Researcher: The target is the bacterial large ribosomal subunit protein uL23: MKDLYQVIRRPVVTEKSERLGAKENSVVFEVHRQATKHDIQRAVEKIFNVKVKRVRTLRMAKKRRRIQRGYALKKPSWKKAVVTLAEGHRIDFYEGVKA

The starting minibinder is: HHPYALSLLFIRNVLRSDSANAPQLRWAGIIAINMADHIGAPPEARRAARRLRRLIDVPEGELDFERVKRQIRRVLRLAGFPSSRADIERLHNQ

Modelled complex:
């Protein structure tokens, strides 16, 4: 992918992502739909100056709202990346946000 | 939870940091641009986002950190995103 700074769209917080961060030294991002695992690893390593152990990607389902006879799509599907960092490396998005 | 609360906290941390590096600053700018685009921000915010794009689309050694930081703050303000820690934390918590 041509521009590594467009590979990673934003960091993501869910109950699952917080658990992964605590147990497995992993962070979660929303990434460009066309980003490969290799693109994501390179982007994270360059932006945060860390070593990445593993990248997993998942396609997240479209958000739908039921209306009487059908469904309307409100939010397109998006790609999630779970990035596991090498030992001794971490990314800290929070400075006292959560207790 | 607001979908951009974590993004806003990251950006705020970068803007307040004396030790943020060029990749982190550039990515903070990209996130701000993407957020403004996603919510369909008003024309003034979109113009500010285009200017921010030009400021960060330079070699890393040529980034003007203070100008980029000021323009990020401008984009977020014009797009209507909160800037204070308390307001952002309110978005993050229900």
């Amino acid at each position: 992918m041509k521009d590594l700074y467009q590979v990673i769209r934003r960091p993501v917080v869910t109950e699952k992502s917080e658990r992964l961060g605590a147990k497995e030294n992993s962070v979660v991002f929303e990434v460009h739909r066309q980003a490969t695992k290799h693109d994501i690893q390179r982007a994270v390593e360059k932006i945060f100056n860390v070593k990445v152990k593993r990248v997993r990607t998942l396609r997240m389902a479209k958000k739908r709202r039921r209306i009487q006879r059908g469904y309307a799509l409100k939010k397109p599907s998006w790609k999630k990346a779970v990035v596991t960092l090498a030992e001794g490396h971490r990314i800290d998005f929070y400075e006292g946000v959560k207790a | 939870h607001h979908p951009y609360a974590l993004s806003l906290l990251f950006i705020r941390n970068v803007l307040r940091s004396d030790s943020a590096n060029a990749p982190q600053l550039r990515w903070a700018g990209i996130i701000a641009i993407n957020m403004a685009d996603h919510i369909g921000a008003p024309p003034e915010a979109r113009r500010a986002a285009r200017r921010l794009r030009r400021l960060i689309d330079v070699p890393e050694g040529e980034l003007d950190f203070e100008r980029v930081k000021r323009q990020i703050r401008r984009v977020l303000r014009l797009a209507g995103f909160p800037s204070s820690r308390a307001d952002i934390e309110r978005l993050h918590n229900q």

How does it sit on the target?

Modeller: It has no reliably predicted placement. Every structure and outcome here is computed, and none comes from a binding measurement.

Researcher: What happens to binding when the binder carries Q24I, in helix 2?

Modeller: Binding probably deteriorates. A polar amide becomes a branched hydrocarbon, but neither version docks convincingly, so contacts cannot explain the drop. The start remains the working design.

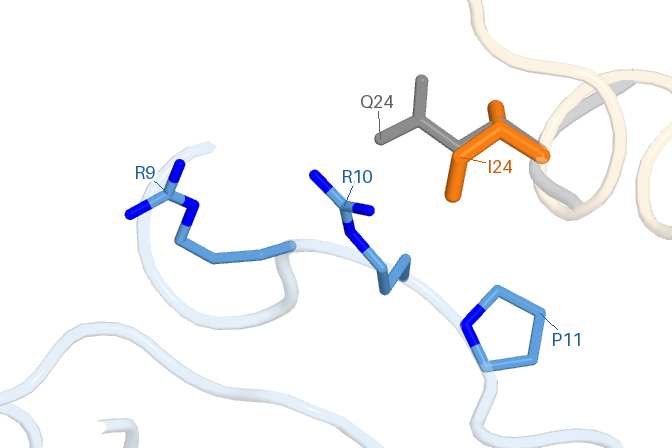
Q24I near target R9, R10 and P11, with the old binder laid onto the new pose, the old side chain gray, the new one orange and target residues blue. Only one of the repeated predictions is pictured each time, with dashes for its possible hydrogen bonds; some don't hold up in repeat predictions, and the text doesn't count them.

Researcher: Predict the consequence of R26K and W27Y in helix 2, with E89I in helix 5.

Modeller: Probably much stronger engagement, and this becomes the working design. A defined pose appears, with K26 against target Y5 and I89 against target Y94. Y27 nestles among target I8, I47 and F48 and hydrogen-bonds to the backbone of that I8. Nonpolar contact plausibly suits these patches, though this variant alone cannot apportion the credit.

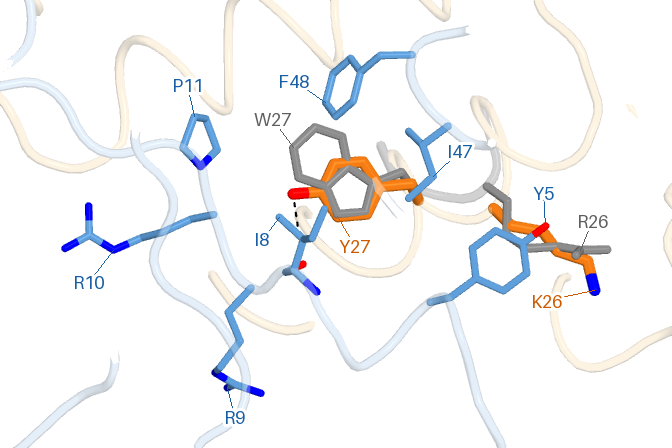
W27Y and R26K with target Y5, I8, R9, R10, P11, I47 and F48.

Researcher: After Y27W alone, how well does it bind?

Modeller: Probably less well than before, so Y27 stays. Tryptophan keeps tyrosine's contacts and adds target F29, but binder F10 and Q24 lose target V97, and R85 loses its hydrogen bond to the target's Y94 backbone. The larger ring may disturb the fit elsewhere.

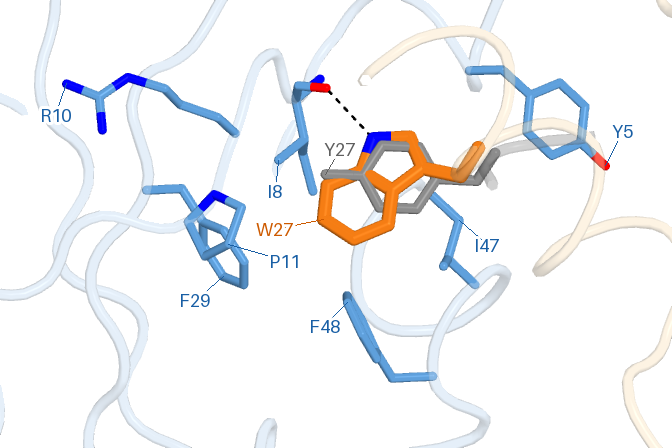
Y27W with target Y5, I8, R10, P11, F29, I47 and F48.

Researcher: Does H38E, further along helix 2, push affinity up or down?

Modeller: Up, in the prediction, and it is carried forward. Histidine has no lasting partner, whereas glutamate forms salt bridges with target R9 and R10. A negative charge appears to complement these neighbouring arginines.

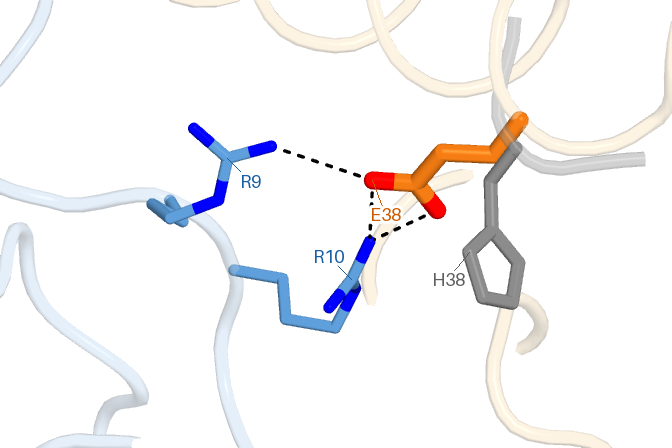
H38E with target R9 and R10.

Researcher: Give a verdict on K26F, N34Y and H92Y together: tighter, looser or the same?

Modeller: Much looser, as modelled, so none is kept. Beforehand, K26 rests on target Y5, N34 in helix 2 grazes target Q6 and R9, and H92 in helix 5 meets target V13. Afterwards, the binder has no dependable placement. The bulkier rings may crowd the interface, but no single mutation can be blamed.

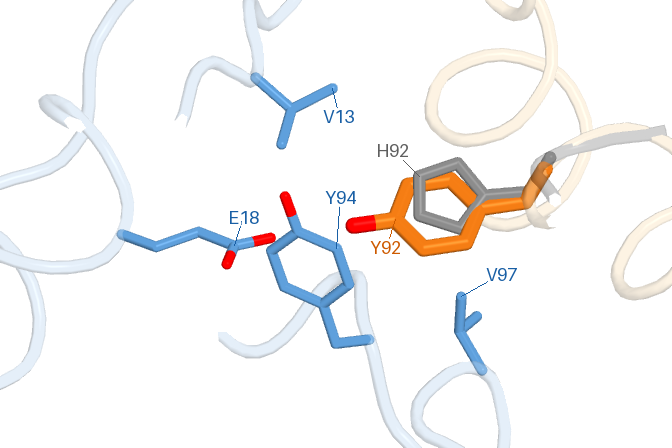
H92Y near target V13, E18, Y94 and V97, with the variant laid onto the earlier design's pose.

Researcher: What's the verdict on P23I, Y27W and I30Y, all in helix 2?

Modeller: Unfavourable, with weaker predicted binding, and the working design stands. I23 keeps target Y5 and K46 and adds target I47. W27 adds target Y5 to tyrosine's contacts, and Y30 lies against that same residue, as isoleucine does. However, binder E60 loses its salt bridge to target K46. Since Y27W is unfavourable alone, the other mutations' effects remain unclear.

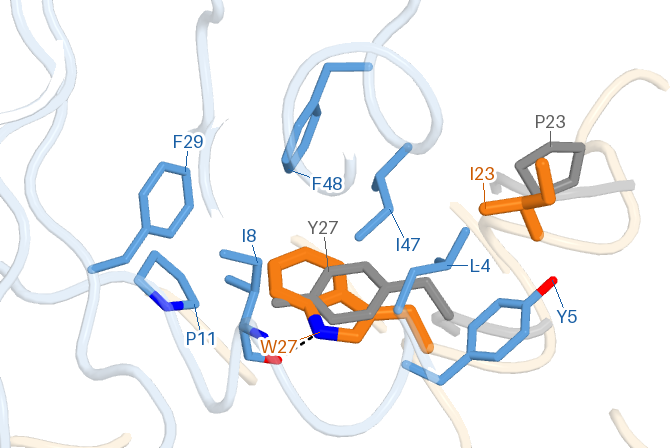
Y27W and P23I with target L4, Y5, I8, P11, F29, I47 and F48.

Researcher: What happens to binding with K26Q?

Modeller: It probably deteriorates sharply, so lysine stays. Glutamine still lies against target Y5, but binder E38 loses its salt bridge to target R9. Lysine's longer chain and positive charge may suit the aromatic ring better, although the local contacts do not explain so large a drop.

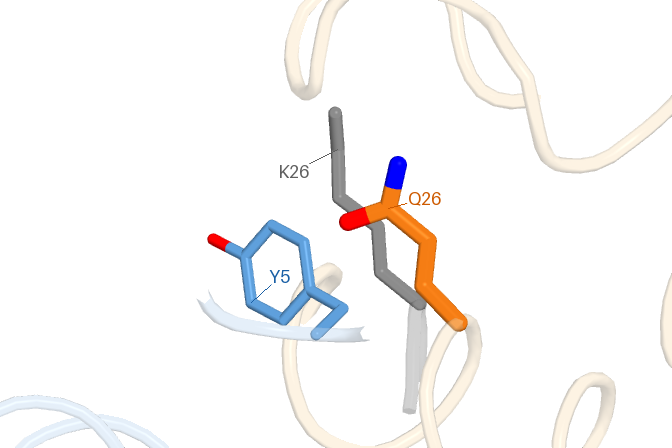
K26Q with target Y5.

Researcher: What do you predict for L6M in helix 1, R53A in helix 3 and E60I in a loop?

Modeller: Probably far weaker engagement, and the set is dropped. In the working design, L6 covers target P11, V13 and Y94, and R53 only brushes target Q6. E60 hydrogen-bonds to target Y5 and pairs with target K46. The variant cannot be placed with confidence. Isoleucine can make neither of glutamate's polar interactions, which may matter, but that change is not isolated.

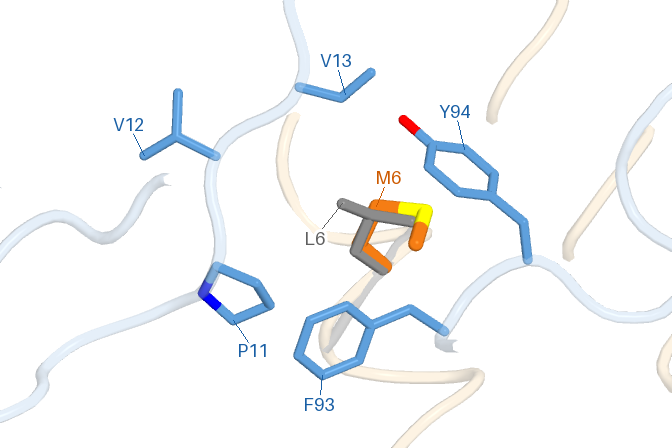
L6M near target P11, V12, V13, F93 and Y94, with the variant laid onto the earlier design's pose.

Researcher: How well does the binder do after E38Q?

Modeller: It probably binds far less well, so E38 is retained. Glutamine is similar in size but neutral, and the salt bridges to target R9 and R10 vanish with no steady contact replacing them. Binder Q24 also loses its hydrogen bond to the target's I47 backbone. Together with the histidine comparison, this points to charge as the useful property.

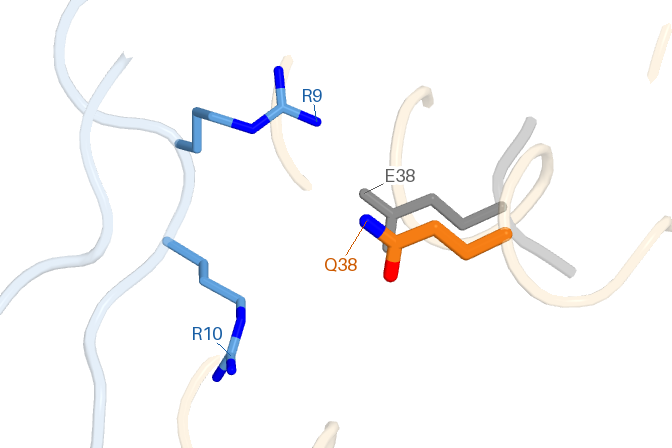
E38Q with target R9 and R10.

Researcher: Do L6M, E38D and R53H together move affinity up or down?

Modeller: Down, by prediction, and none is adopted. M6 keeps leucine's partners and adds target F93, while H53, like arginine, hardly reaches target Q6. D38 pairs with target R9 but loses target R10. Binder N34 gains a hydrogen bond to the target's R9 backbone, and Q24 loses its bond to target I47. Aspartate may be too short to span the arginines, though the accompanying mutations leave that uncertain.

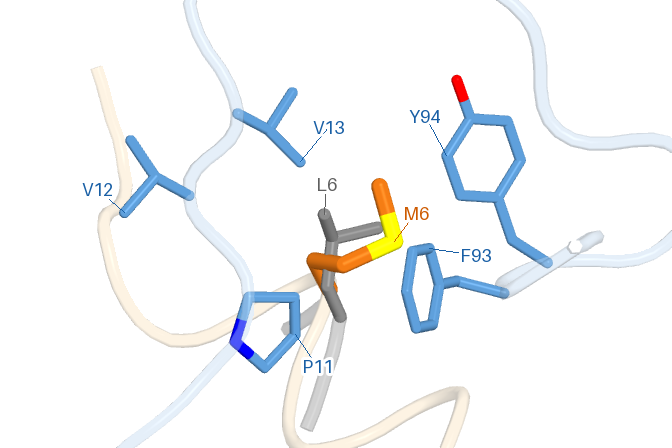
L6M with target P11, V12, V13, F93 and Y94.

Researcher: Tighter, looser or the same with I30T?

Modeller: Much tighter, as computed, and it joins the working design. Isoleucine contacts only target Y5, while threonine meets target Y5 and Q6. Binder Y27 now reaches target Y5 too. A smaller, partly polar side chain may suit the nearby glutamine and let helix 2 settle more snugly.

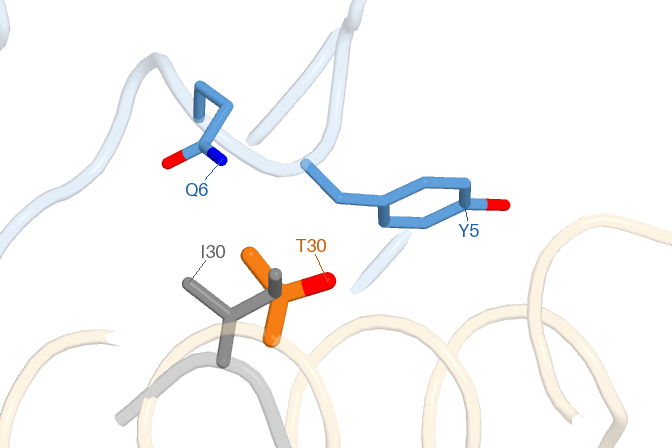
I30T with target Y5 and Q6.

Researcher: What's the verdict on the loop mutation N21H?

Modeller: Neutral, with predicted binding about unchanged, so N21 stays. Asparagine skims target N49, and histidine extends that faint contact to target K46 and I47. Binder F10 gains target F93, while Q24 loses its hydrogen bond to target I47, perhaps an even trade.

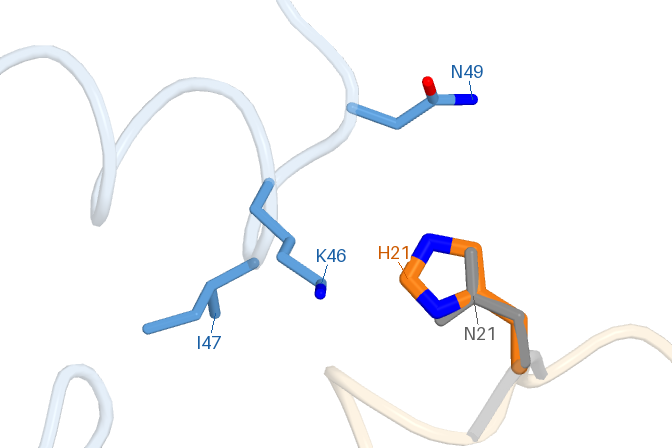
N21H with target K46, I47 and N49.

Researcher: What happens when the binder carries P23V?

Modeller: Binding probably stays level, and proline is kept. Valine preserves the contacts with target Y5 and K46, and both it and binder F10 gain target I47. The salt bridge from E60 to target K46 disappears, possibly offsetting the added nonpolar contact.

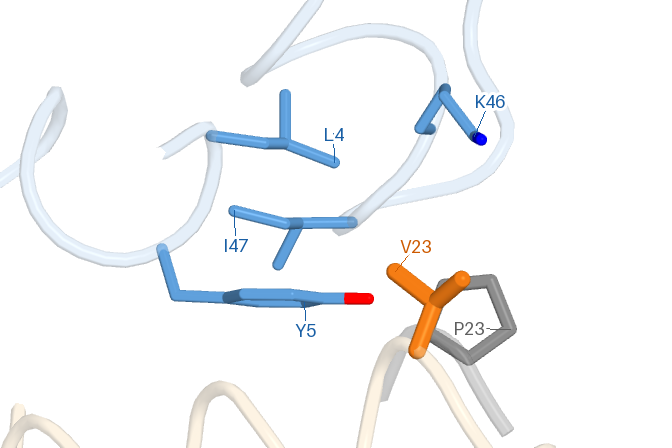
P23V with target L4, Y5, K46 and I47.

Researcher: Predict the consequence of N21T.

Modeller: Probably no real change in engagement, so it is not carried forward. Threonine, like asparagine, scarcely meets target N49. Binder F10 gains target F93, while N13 loses target G96 and R85 loses its hydrogen bond to target Y94. Position 21 seems too peripheral to discriminate among these side chains.

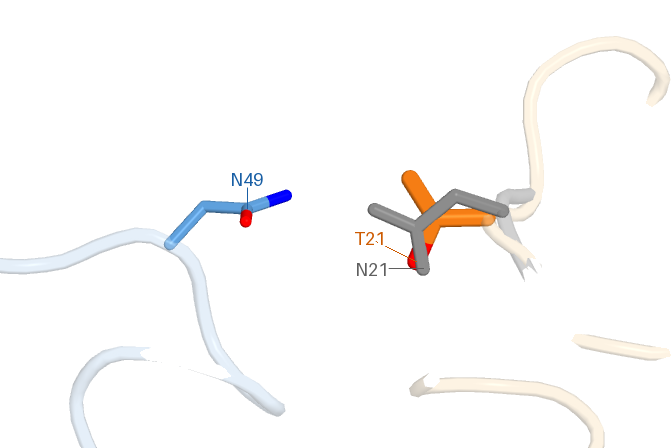
N21T with target N49.

Researcher: After P3Q, in the loop before helix 1, how well does it bind?

Modeller: Probably about as well as before, leaving the working design unchanged. Glutamine leans on target R10, which proline only grazes, but binder H1 loses target V13. The chain's end seems to exchange one contact for another.

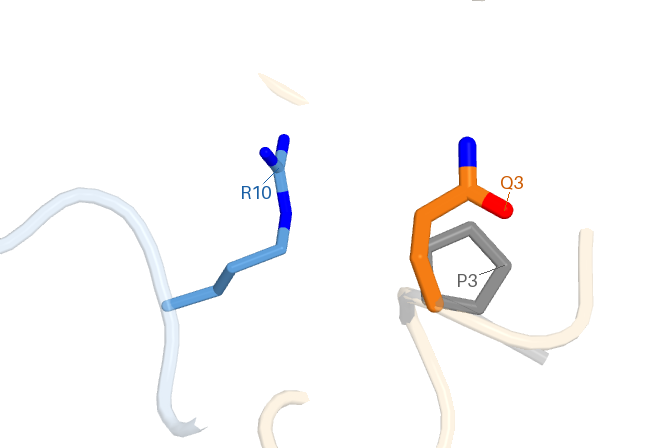
P3Q with target R10.

Researcher: Does Y27I push affinity up or down?

Modeller: Far down, in the prediction, so tyrosine stays. Isoleucine still touches target I8 and I47, but loses target Y5 and the hydrogen bond to the target's I8 backbone. The binder shifts, separating N13 from target G96, Q24 from target I47 and T30 from target Y5. F10 gains target F93, I89 gains target V97 and E60 hydrogen-bonds to target Y5, apparently without compensating. Hydrophobicity alone seems insufficient at position 27.

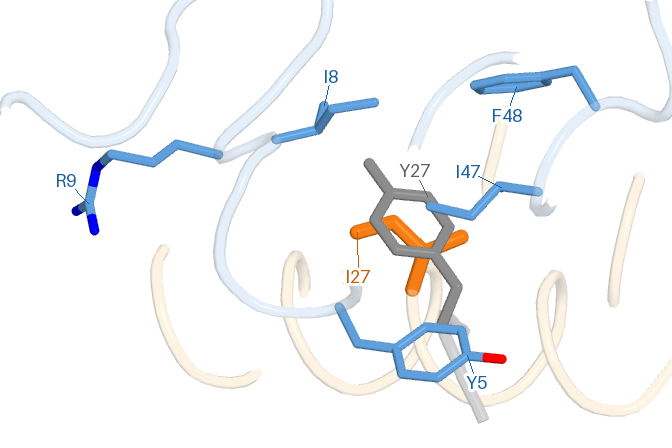
Y27I with target Y5, I8, R9, I47 and F48.

Researcher: Which design comes out best overall?

Modeller: The one carrying R26K, W27Y, I30T, H38E and E89I, which has a confidently modelled interface and is predicted to bind far better than the start. Its sequence is: HHPYALSLLFIRNVLRSDSANAPQLKYAGTIAINMADEIGAPPEARRAARRLRRLIDVPEGELDFERVKRQIRRVLRLAGFPSSRADIIRLHNQ

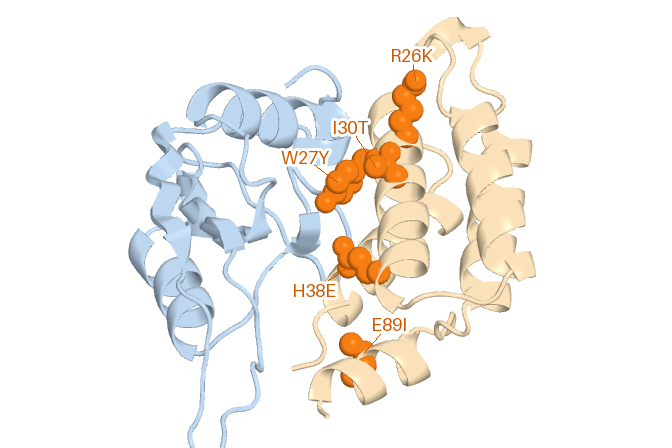
The whole final complex, with the target pale blue, the binder pale orange and side chains that differ from the start as orange spheres.

Researcher: What does this target want from a binder?

Modeller: The predictions favour an interface centred on helix 2. Position 27 prefers tyrosine, combining a ring against target Y5, I8 and I47 with a hydrogen bond to the target's backbone. Position 38 prefers glutamate, with the charge and reach for target R9 and R10. Beside target Y5, lysine is favoured at 26 and small, polar threonine at 30.

Around these, nonpolar L6, L9 and I89 gather on target Y94 alongside H92, F10 covers target F48 and V97, and E60 pairs with target K46, though no variant isolates their contributions. Positions 3, 21 and 23 tolerate the single mutations tried. The predictions argue against isoleucine at 24, glutamine at 26, tryptophan or isoleucine at 27, and giving up the negative charge at 38.